# A helical minibinder against hydroxyacylglutathione hydrolase

## The starting design

The starting design is a helical minibinder of 81 residues that rests its first two helices against hydroxyacylglutathione hydrolase from Bacilli. All structures and outcomes here are computed, and none comes from a binding measurement.

Target sequence: MKLNAIPALADNYIWVWSQGDEAIIVDPGEAKPVLDYLEEHNLKAGAILITHVHADHIDGMGEIVAQYPNAKTYGPKEVSHLVDTVLKDGDIIELYGSQIEVFLTGGHTEDHISYLVDKQHLLSGDALFSAGCGRVFTGDYKAQYKSMVFFRSLADDVKVYAGHEYTLTNLQFALTQTTDVFVKDYYDKTKALVEQGLPSLPSTIGVEKQINVFLMAKDVQEFTRLRNLKDNF

Starting binder sequence: SEELRERAAELRRRIIQEMAQRYPPAVILQHWNLFLEIMERGSDEEAERYLREILEEVRRGPSEEEMREYLRRALEEVRAR

In silico complex, binder last:
Amino acid sequence: MKLNAIPALADNYIWVWSQGDEAIIVDPGEAKPVLDYLEEHNLKAGAILITHVHADHIDGMGEIVAQYPNAKTYGPKEVSHLVDTVLKDGDIIELYGSQIEVFLTGGHTEDHISYLVDKQHLLSGDALFSAGCGRVFTGDYKAQYKSMVFFRSLADDVKVYAGHEYTLTNLQFALTQTTDVFVKDYYDKTKALVEQGLPSLPSTIGVEKQINVFLMAKDVQEFTRLRNLKDNF
Amino acid sequence: SEELRERAAELRRRIIQEMAQRYPPAVILQHWNLFLEIMERGSDEEAERYLREILEEVRRGPSEEEMREYLRRALEEVRAR
């Protein structure tokens, strides 16, 4: 299985994979790039998965559903008005031969969920980025820290498919917090990719354990300190 | 309530599926946008009432132009509240 990144808006990624002619689309914040992708690849919108309620993750839904009215739509409680099926922590769904596990990963929004596909592909939305994490708009740093504990418990080879291309900016912050040569080397590699217009994602949990100061924060106090520093960076 | 929102989601899905048999995507999108306004501005009970009325109108089988006008007028009514 191969997940493809559809660039959207300023820095979003809409993740997509397919089985046969049915596409599964994650966080379509913009309809046109998705509709163009589906047409180019002779695909239908078979399902839409939503991680959270922010506009840049949901605003393409209307046009996609209008064009593909049989699309199956899923998301957390905070988007219950937009989706056919509301998902909760611990739910498991089957879509086109893939098993998808759902985890509550709150903090960025209260009901943010992440999807783990076939135990190998983590769609983390805005809860976890490469080298970073989402802003804690809820003010609930304990919830966001619990999400980091969950993410670092995953196997090292799990791939991370985050909602935004923030890796280079996140690494710039990370380099104010560490002199680790691995982080510097990863920054240089990421800079080269992004300057060529190539995605820095997916990453892996194993890589994130080496570069992501938020993922590896020792407690909620350290996590909160780092998040506050990054917010003012 | 959760049960009322589940019923509204079921009605929304049914309306979209029945519209797709008669109308182009533009009409479905117009309904989608009306639904968002209904959910933002109304109670769950009002949302269910509007959705049931829309479903009845779809089943009456008006022309595309008549359906677009119905949806436009419904949006104006929702916004006037």
């Amino acid at each position: 299985m191969k997940l493809n990144a559809i660039p959207a808006l300023a820095d979003n990624y809409i993740w997509v994979w397919s089985q046969g002619d049915e596409a599964i689309i994650v966080d379509p914040g913009e309809a046109k790039p998705v509709l163009d992708y589906l047409e180019e690849h002779n695909l239908k919108a078979g399902a839409i998965l939503i991680t959270h309620v922010h506009a840049d993750h949901i605003d393409g839904m209307g046009e996609i559903v209008a064009q593909y009215p049989n699309a199956k739509t899923y998301g957390p409680k905070e988007v219950s008005h937009l989706v056919d099926t509301v998902l909760k922590d611990g739910d498991i769904i089957e879509l086109y031969g893939s098993q998808i596990e759902v985890f509550l990963t709150g903090g960025h929004t209260e009901d943010h969920i992440s999807y783990l596909v076939d135990k190998q592909h983590l769609l983390s939305g805005d809860a976890l980025f490469s080298a970073g994490c989402g802003r804690v708009f809820t003010g609930d740093y304990k919830a966001q820290y619990k999400s980091m504990v969950f993410f670092r418990s995953l196997a090292d080879d799990v791939k991370v498919y985050a909602g935004h291309e923030y890796t280079l900016t996140n690494l710039q912050f990370a380099l104010t917090q560490t002199t680790d040569v691995f982080v510097k080397d990863y920054y240089d590699k990421t800079k080269a990719l992004v300057e060529q217009g190539l995605p820095s994602l997916p990453s892996t949990i194993g890589v994130e354990k080496q570069i992501n100061v938020f993922l590896m924060a020792k407690d909620v106090q350290e996590f909160t300190r780092l998040r506050n520093l990054k917010d003012n960076f | 309530s959760e049960e009322l929102r589940e019923r509204a989601a079921e009605l929304r899905r049914r309306i979209i599926q029945e519209m797709a048999q008669r109308y182009p995507p533009a009409v479905i999108l117009q309904h989608w946008n009306l639904f968002l306004e209904i959910m933002e501005r109304g109670s769950d009970e009002e949302a269910e009432r509007y959705l049931r009325e829309i479903l009845e109108e779809v089943r009456r089988g008006p022309s595309e132009e008549e359906m677009r006008e119905y949806l436009r007028r419904a949006l104006e009514e929702v916004r006037a509240r």

Binder helix 1 mainly faces two target loops. Its Arg5 hydrogen-bonds to target Ser80, Arg12 and Arg13 form salt bridges with target Asp84, and Ile16 and Ala20 lie against target Pro69. On binder helix 2, Pro25, Ile28, Leu29 and Trp32 cover a helical stretch of the target from Met61 to Gln67, while Phe35 meets target His81.

Each step alters the best design so far, called the template, and is compared with it. All changes are in the binder.

## Helix 1 and the periphery

Step 1 combines A9Y and F35N. Binder Ala9 grazes target Ser80 and Val83, and Phe35 rests on target His81. Predicted affinity is about the same, so the template stays. Tyr9 lies against target Ser80 and Val86, whereas Asn35 hardly reaches His81. A gain at one site may offset a loss at the other.

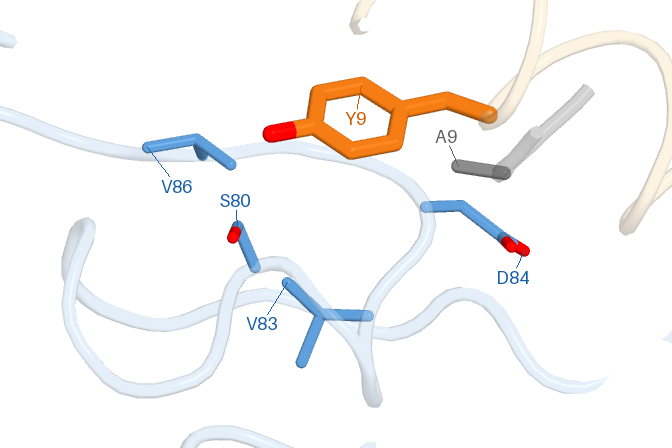
A9Y beside target Ser80, Val83, Asp84 and Val86, with the old side chain in gray, the new one in orange and target residues in blue. The close-ups each come from a single predicted structure, whose polar contacts are dashed; a bond that most other predictions lack is treated as absent in the text.

Step 2 makes A9M, at the same lightly touching alanine, and R14Q, at an arginine with no stable target contact. Predicted affinity increases, and both changes enter the template. Met9 brushes target Ser80, His81, Val83 and Asp84. Binder Gln17 gains hydrogen bonds to target Asn70 and the Pro69 backbone, and Arg5 gains one to the Ser80 backbone, although Ile16 and Trp32 lose their packing against target Val65 and Leu82, respectively. Helix 1 may settle more favorably, but neither change can be credited alone.

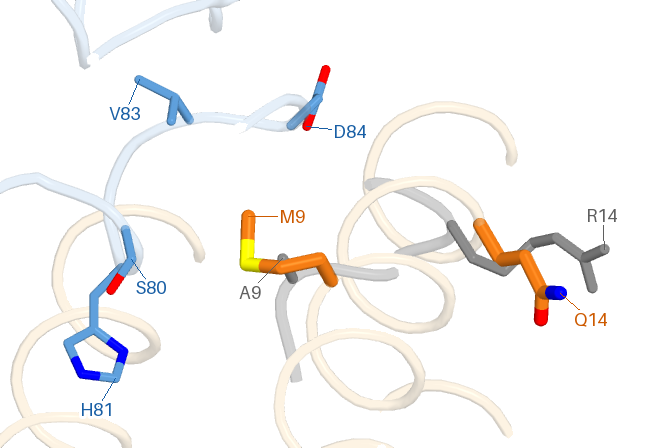
A9M and R14Q, with target Ser80, His81, Val83 and Asp84.

Step 3 introduces E6R and A8L in helix 1, G42F in a loop and D44L in helix 3. None of the original residues holds a contact with the target. The variant scores above the template and replaces it. The new side chains also stay clear of the target, and binder Arg13 loses its packing against target Asp84 while keeping the salt bridge. The contacts do not explain the gain.

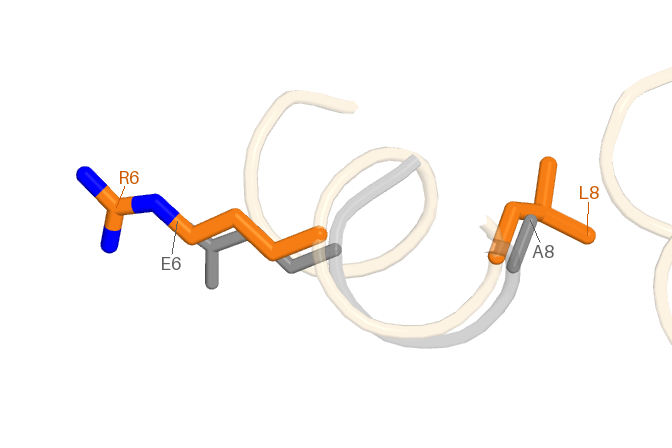
E6R and A8L, with no target residue near enough to draw.

## The target loop from Ser80 to Asp84

Step 4 pairs R12Y with F35L. Binder Arg12 forms a salt bridge with target Asp84 and a hydrogen bond to the Leu82 backbone, while Phe35 now only skims target His81. The result is a large predicted loss, and the pair is dropped. Tyr12 just reaches target Val65 and Leu35 has no lasting contact, though binder Met39 takes over from Met9 against His81. Losing the arginine is the likelier cause, since a neutral tyrosine cannot replace its charge pairing.

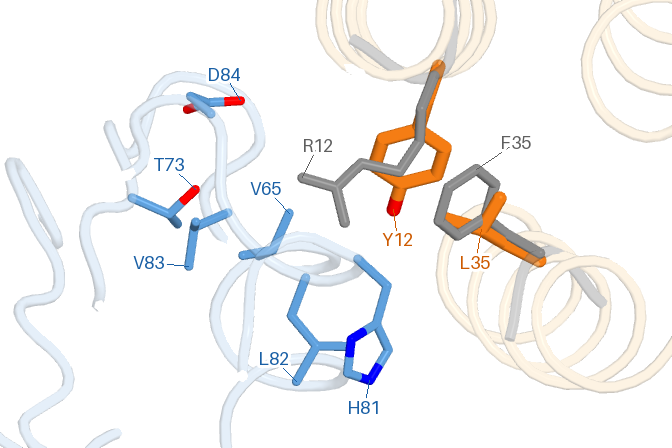
R12Y and F35L, with target Val65, His81, Leu82 and Asp84.

## Helix 2 against the target helix

Step 5 places two tyrosines, P25Y and I28Y. Binder Pro25 sits against target Ala66 and Gln67, and Ile28 also meets Ala66. Predicted affinity decreases sharply, and the template is kept. The variant cannot be placed reliably on the target, so its contacts are unknown. Two bulky rings may not fit where the helices approach closely.

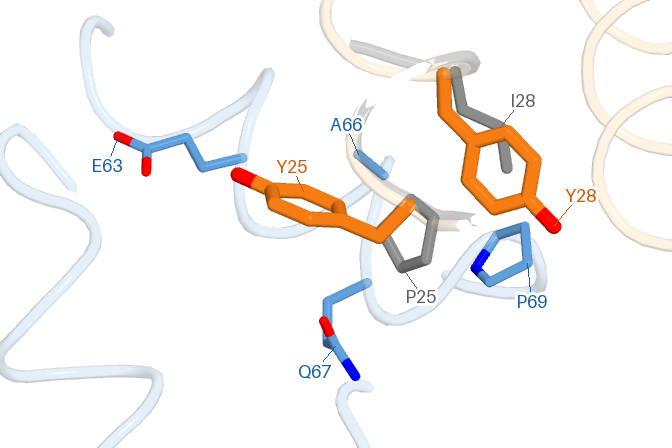
P25Y and I28Y laid onto the template's pose, with target Glu63, Ala66, Gln67 and Pro69.

Step 6 makes L29F and W32F. Binder Leu29 covers target Gly62 and Glu63, and Trp32 spans target Met61, Gly62 and Val65. This variant scores far below the template and is set aside. Phe29 keeps the leucine's partners, but Phe32 retains only Gly62. Glycine leaves a flat patch on a helix, and the broad tryptophan ring plausibly covers both that patch and its rim better than phenylalanine does.

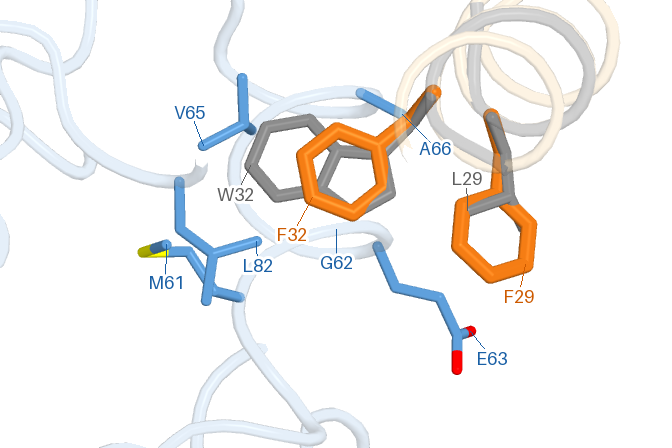
W32F and L29F, with target Met61, Gly62, Glu63 and Val65.

## Both target loops and outlying binder positions

Step 7 combines the reversion M9A with R13Q. In the template, binder Met9 rests on target His81, while Arg13 pairs with target Asp84 and hydrogen-bonds to the backbone of Pro69 and Ala71. The combination is predicted to be harmful and is not kept. Ala9 only grazes the target. Gln13 keeps the Pro69 bond and touches Asp84, but loses the salt bridge and the Ala71 bond. Arginine's length and charge probably help it link the two loops, though removing the methionine may also matter.

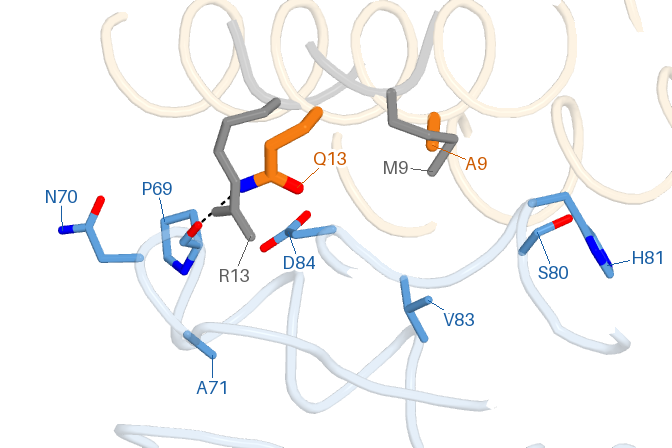
R13Q and M9A, with target Pro69, Ala71, His81 and Asp84.

Step 8 tests M9F and Q17F. Binder Met9 contacts target His81, and Gln17 hydrogen-bonds to target Asn70 and the Pro69 backbone. The variant scores about level with the template, which stays. Phe9 lies against target His81 and Val83, Phe17 leans on Asn70, and binder Met39 reaches His81. Added packing may compensate for the lost hydrogen bonds, or those bonds may contribute little.

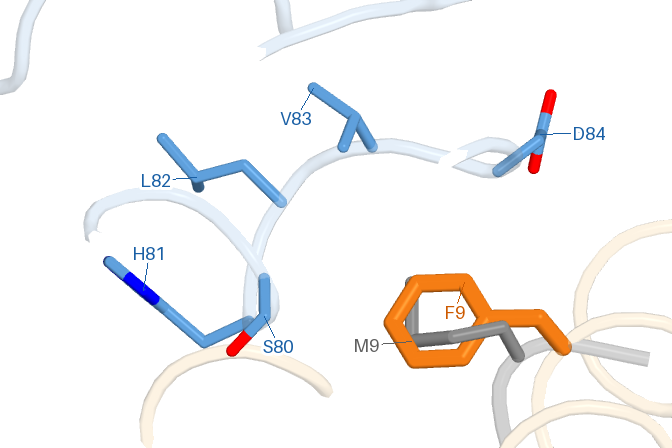
M9F beside the target loop from Ser80 to Asp84.

Step 9 makes H31F in helix 2 and A74V in helix 4, at positions without a persistent target contact. The pair is expected to enhance affinity and is carried forward. Neither new residue engages the target, but binder Met9 now also presses on target Asp84, and Met39 on target His81. The more hydrophobic side chains may adjust the binder's own packing and so act indirectly.

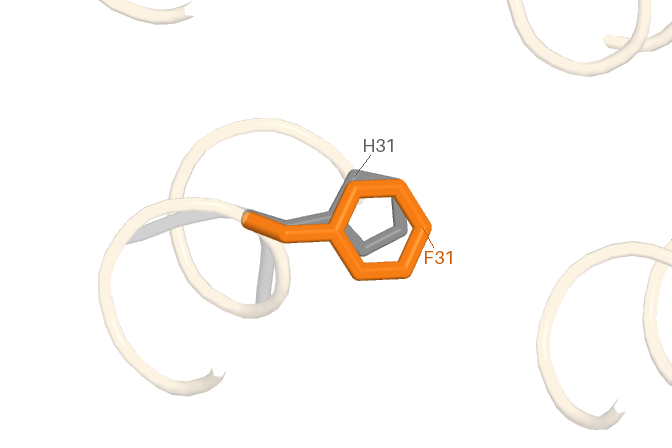
H31F, with no target residue close enough to show.

Step 10 introduces I16L and Q17A. Binder Ile16 rests on target Pro69, and Gln17 bonds to the same proline's backbone and to Asn70. The changes are predicted to be harmless, but bring no clear gain and are not adopted. Leu16 contacts target Val65 instead, and Ala17 falls out of contact. As in step 8, the Gln17 hydrogen bonds appear dispensable.

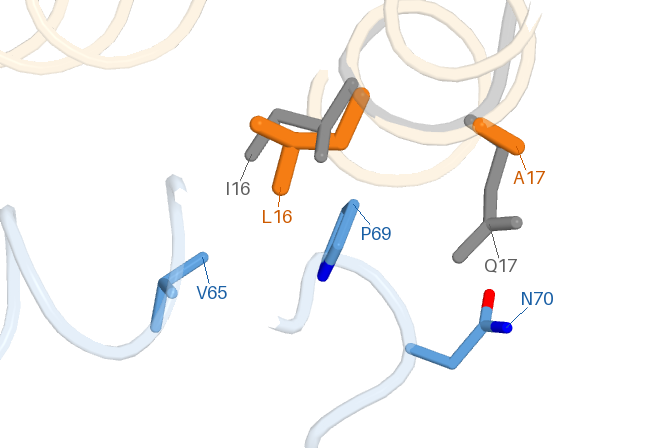
I16L and Q17A, with target Val65, Pro69 and Asn70.

## The surface around target Gly62 and Leu82

Step 11 makes L29N and W32L, replacing the binder residues that together cover target Met61, Gly62, Glu63 and Val65. Predicted affinity decreases steeply, and the variant is discarded. No dependable bound arrangement emerges. A polar asparagine and a smaller leucine probably offer too little nonpolar surface to the target helix.

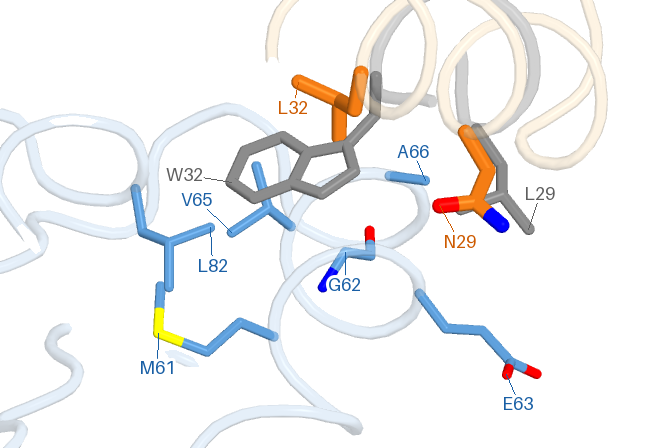
W32L and L29N, with target Met61, Gly62, Glu63 and Val65.

Step 12 combines M9V, R12L, Q17A and W32F. Binder Met9 touches target His81 and Asp84, Arg12 bonds to Leu82 and Asp84, Gln17 bonds to Pro69 and Asn70, and Trp32 covers the target's Gly62 patch. The set is expected to reduce affinity greatly, so the template stands. Val9 makes only glancing contacts, Leu12 and Ala17 hold none, and Phe32 again keeps just Gly62. Binder Arg5 also loses its bonds to the backbone of target Val83 and Asp84. Steps 4 and 6 point to positions 12 and 32 as the likely causes, although neither is isolated.

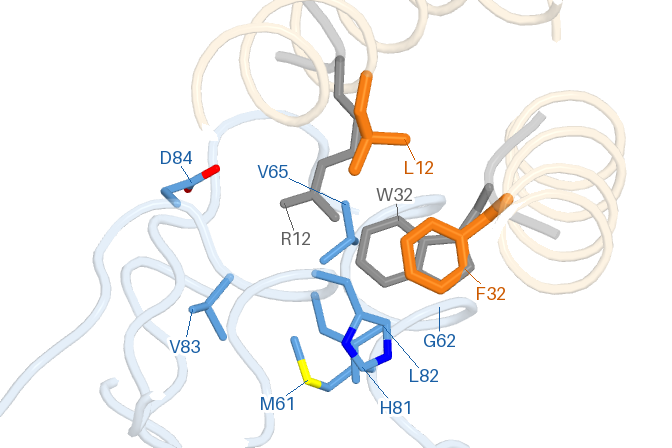
W32F and R12L, with target Met61, Gly62, Val65, Leu82 and Asp84.

## Between target Pro69 and Asp84

Step 13 makes M9A, R13Q, Q17A and E37A. Binder Met9 lies on target His81 and Asp84, Arg13 links Asp84 with Pro69 and Ala71, Gln17 bonds to Pro69 and Asn70, and Glu37 has no regular target partner. A predicted loss follows, and nothing is retained. Gln13 keeps only its Pro69 backbone bond, Ala9 skims target Val83, and the other two new alanines make no stable contact. The resemblance to step 7 suggests that the shared changes, M9A and R13Q, are responsible.

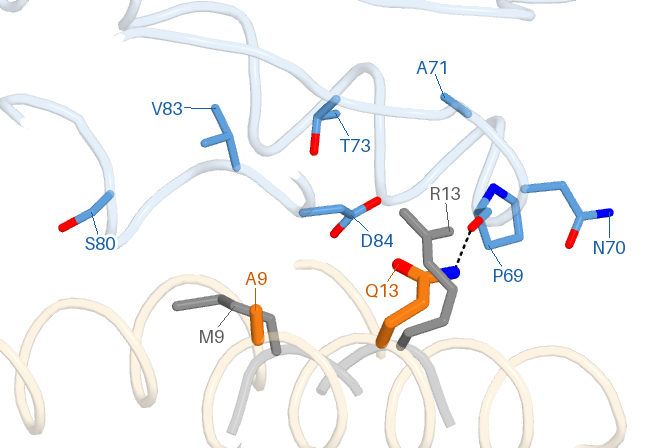
R13Q and M9A, with target Pro69, Ala71, Val83 and Asp84.

Step 14 pairs R13M with I16Y. Binder Arg13 bridges the two target loops, and Ile16 sits on target Pro69. The variant scores below the template and is not taken up. Met13 only brushes target Pro69, Ala71 and Asp84, Tyr16 meets target Val65, and binder Gln17 and Ala20 lose their hold on Pro69. Methionine lacks arginine's charge and hydrogen-bond donors, which may explain the loss, and the tyrosine may also push its neighbors away.

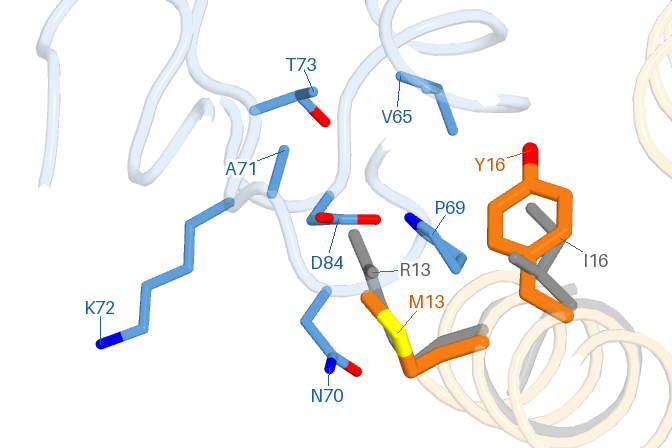
R13M and I16Y, with target Val65, Pro69, Ala71 and Asp84.

Step 15 brings together R12F, R13D, I16L and P25D. Both binder arginines pair with target Asp84, Ile16 touches target Pro69, and Pro25 meets target Ala66 and Gln67. The set is predicted to be very harmful and is left out. Its position on the target is too uncertain to assign contacts. Removing both positive charges and placing an aspartate near Asp84 plausibly turns attraction into repulsion, and P25D may add to the cost.

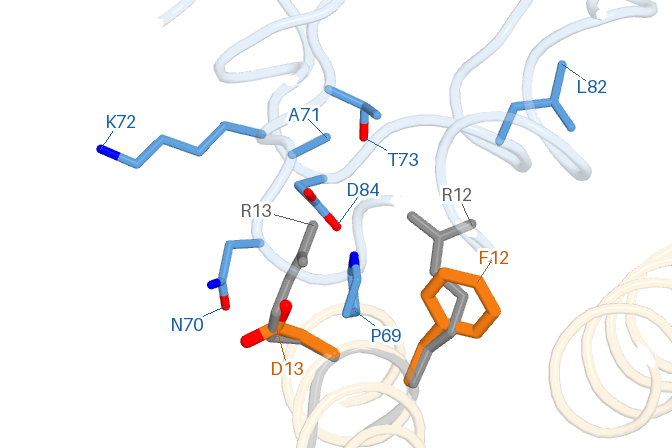
R13D and R12F laid onto the template's pose, with target Pro69, Ala71, Leu82 and Asp84.

## The whole interface

The best design is the template from step 9, which scores far above the start and carries E6R, A8L, A9M, R14Q, H31F, G42F, D44L and A74V.

Final binder sequence: SEELRRRLMELRRQIIQEMAQRYPPAVILQFWNLFLEIMERFSLEEAERYLREILEEVRRGPSEEEMREYLRRVLEEVRAR

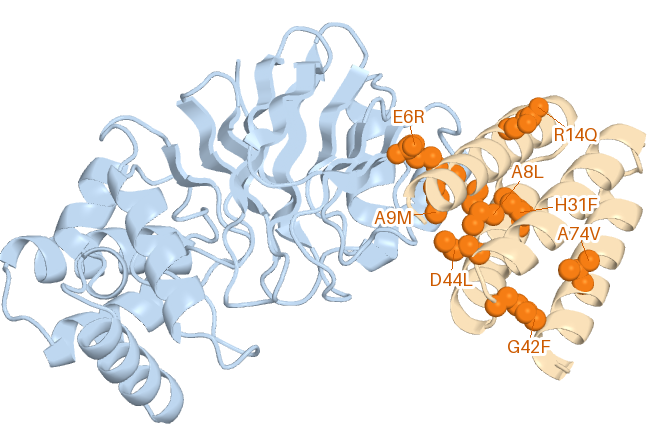
The final complex, with the target in pale blue, the binder in pale orange and side chains that differ from the start as orange spheres.

The predictions favor a binder that joins a charged patch to a nonpolar one. On helix 1, they favor arginines at positions 12 and 13, which pair with target Asp84 and donate hydrogen bonds to the loop backbones. Binder Arg5 adds further backbone bonds but is never varied. On helix 2, they favor a broad tryptophan at 32 and a nonpolar leucine at 29 over target Gly62, with the compact Pro25 and Ile28 against target Ala66.

Near target His81, binder position 9 appears suited to a sizeable nonpolar side chain such as methionine or phenylalanine. Position 16 accepts isoleucine or leucine, and position 17 seems permissive. Positions outside the interface also deserve attention, since every retained change except A9M lies at one.

Because the changes come in groups, these preferences for single positions remain inferences. The predictions weigh against neutral or acidic replacements at 12 and 13, smaller side chains at 32, and a pair of bulky rings at 25 and 28.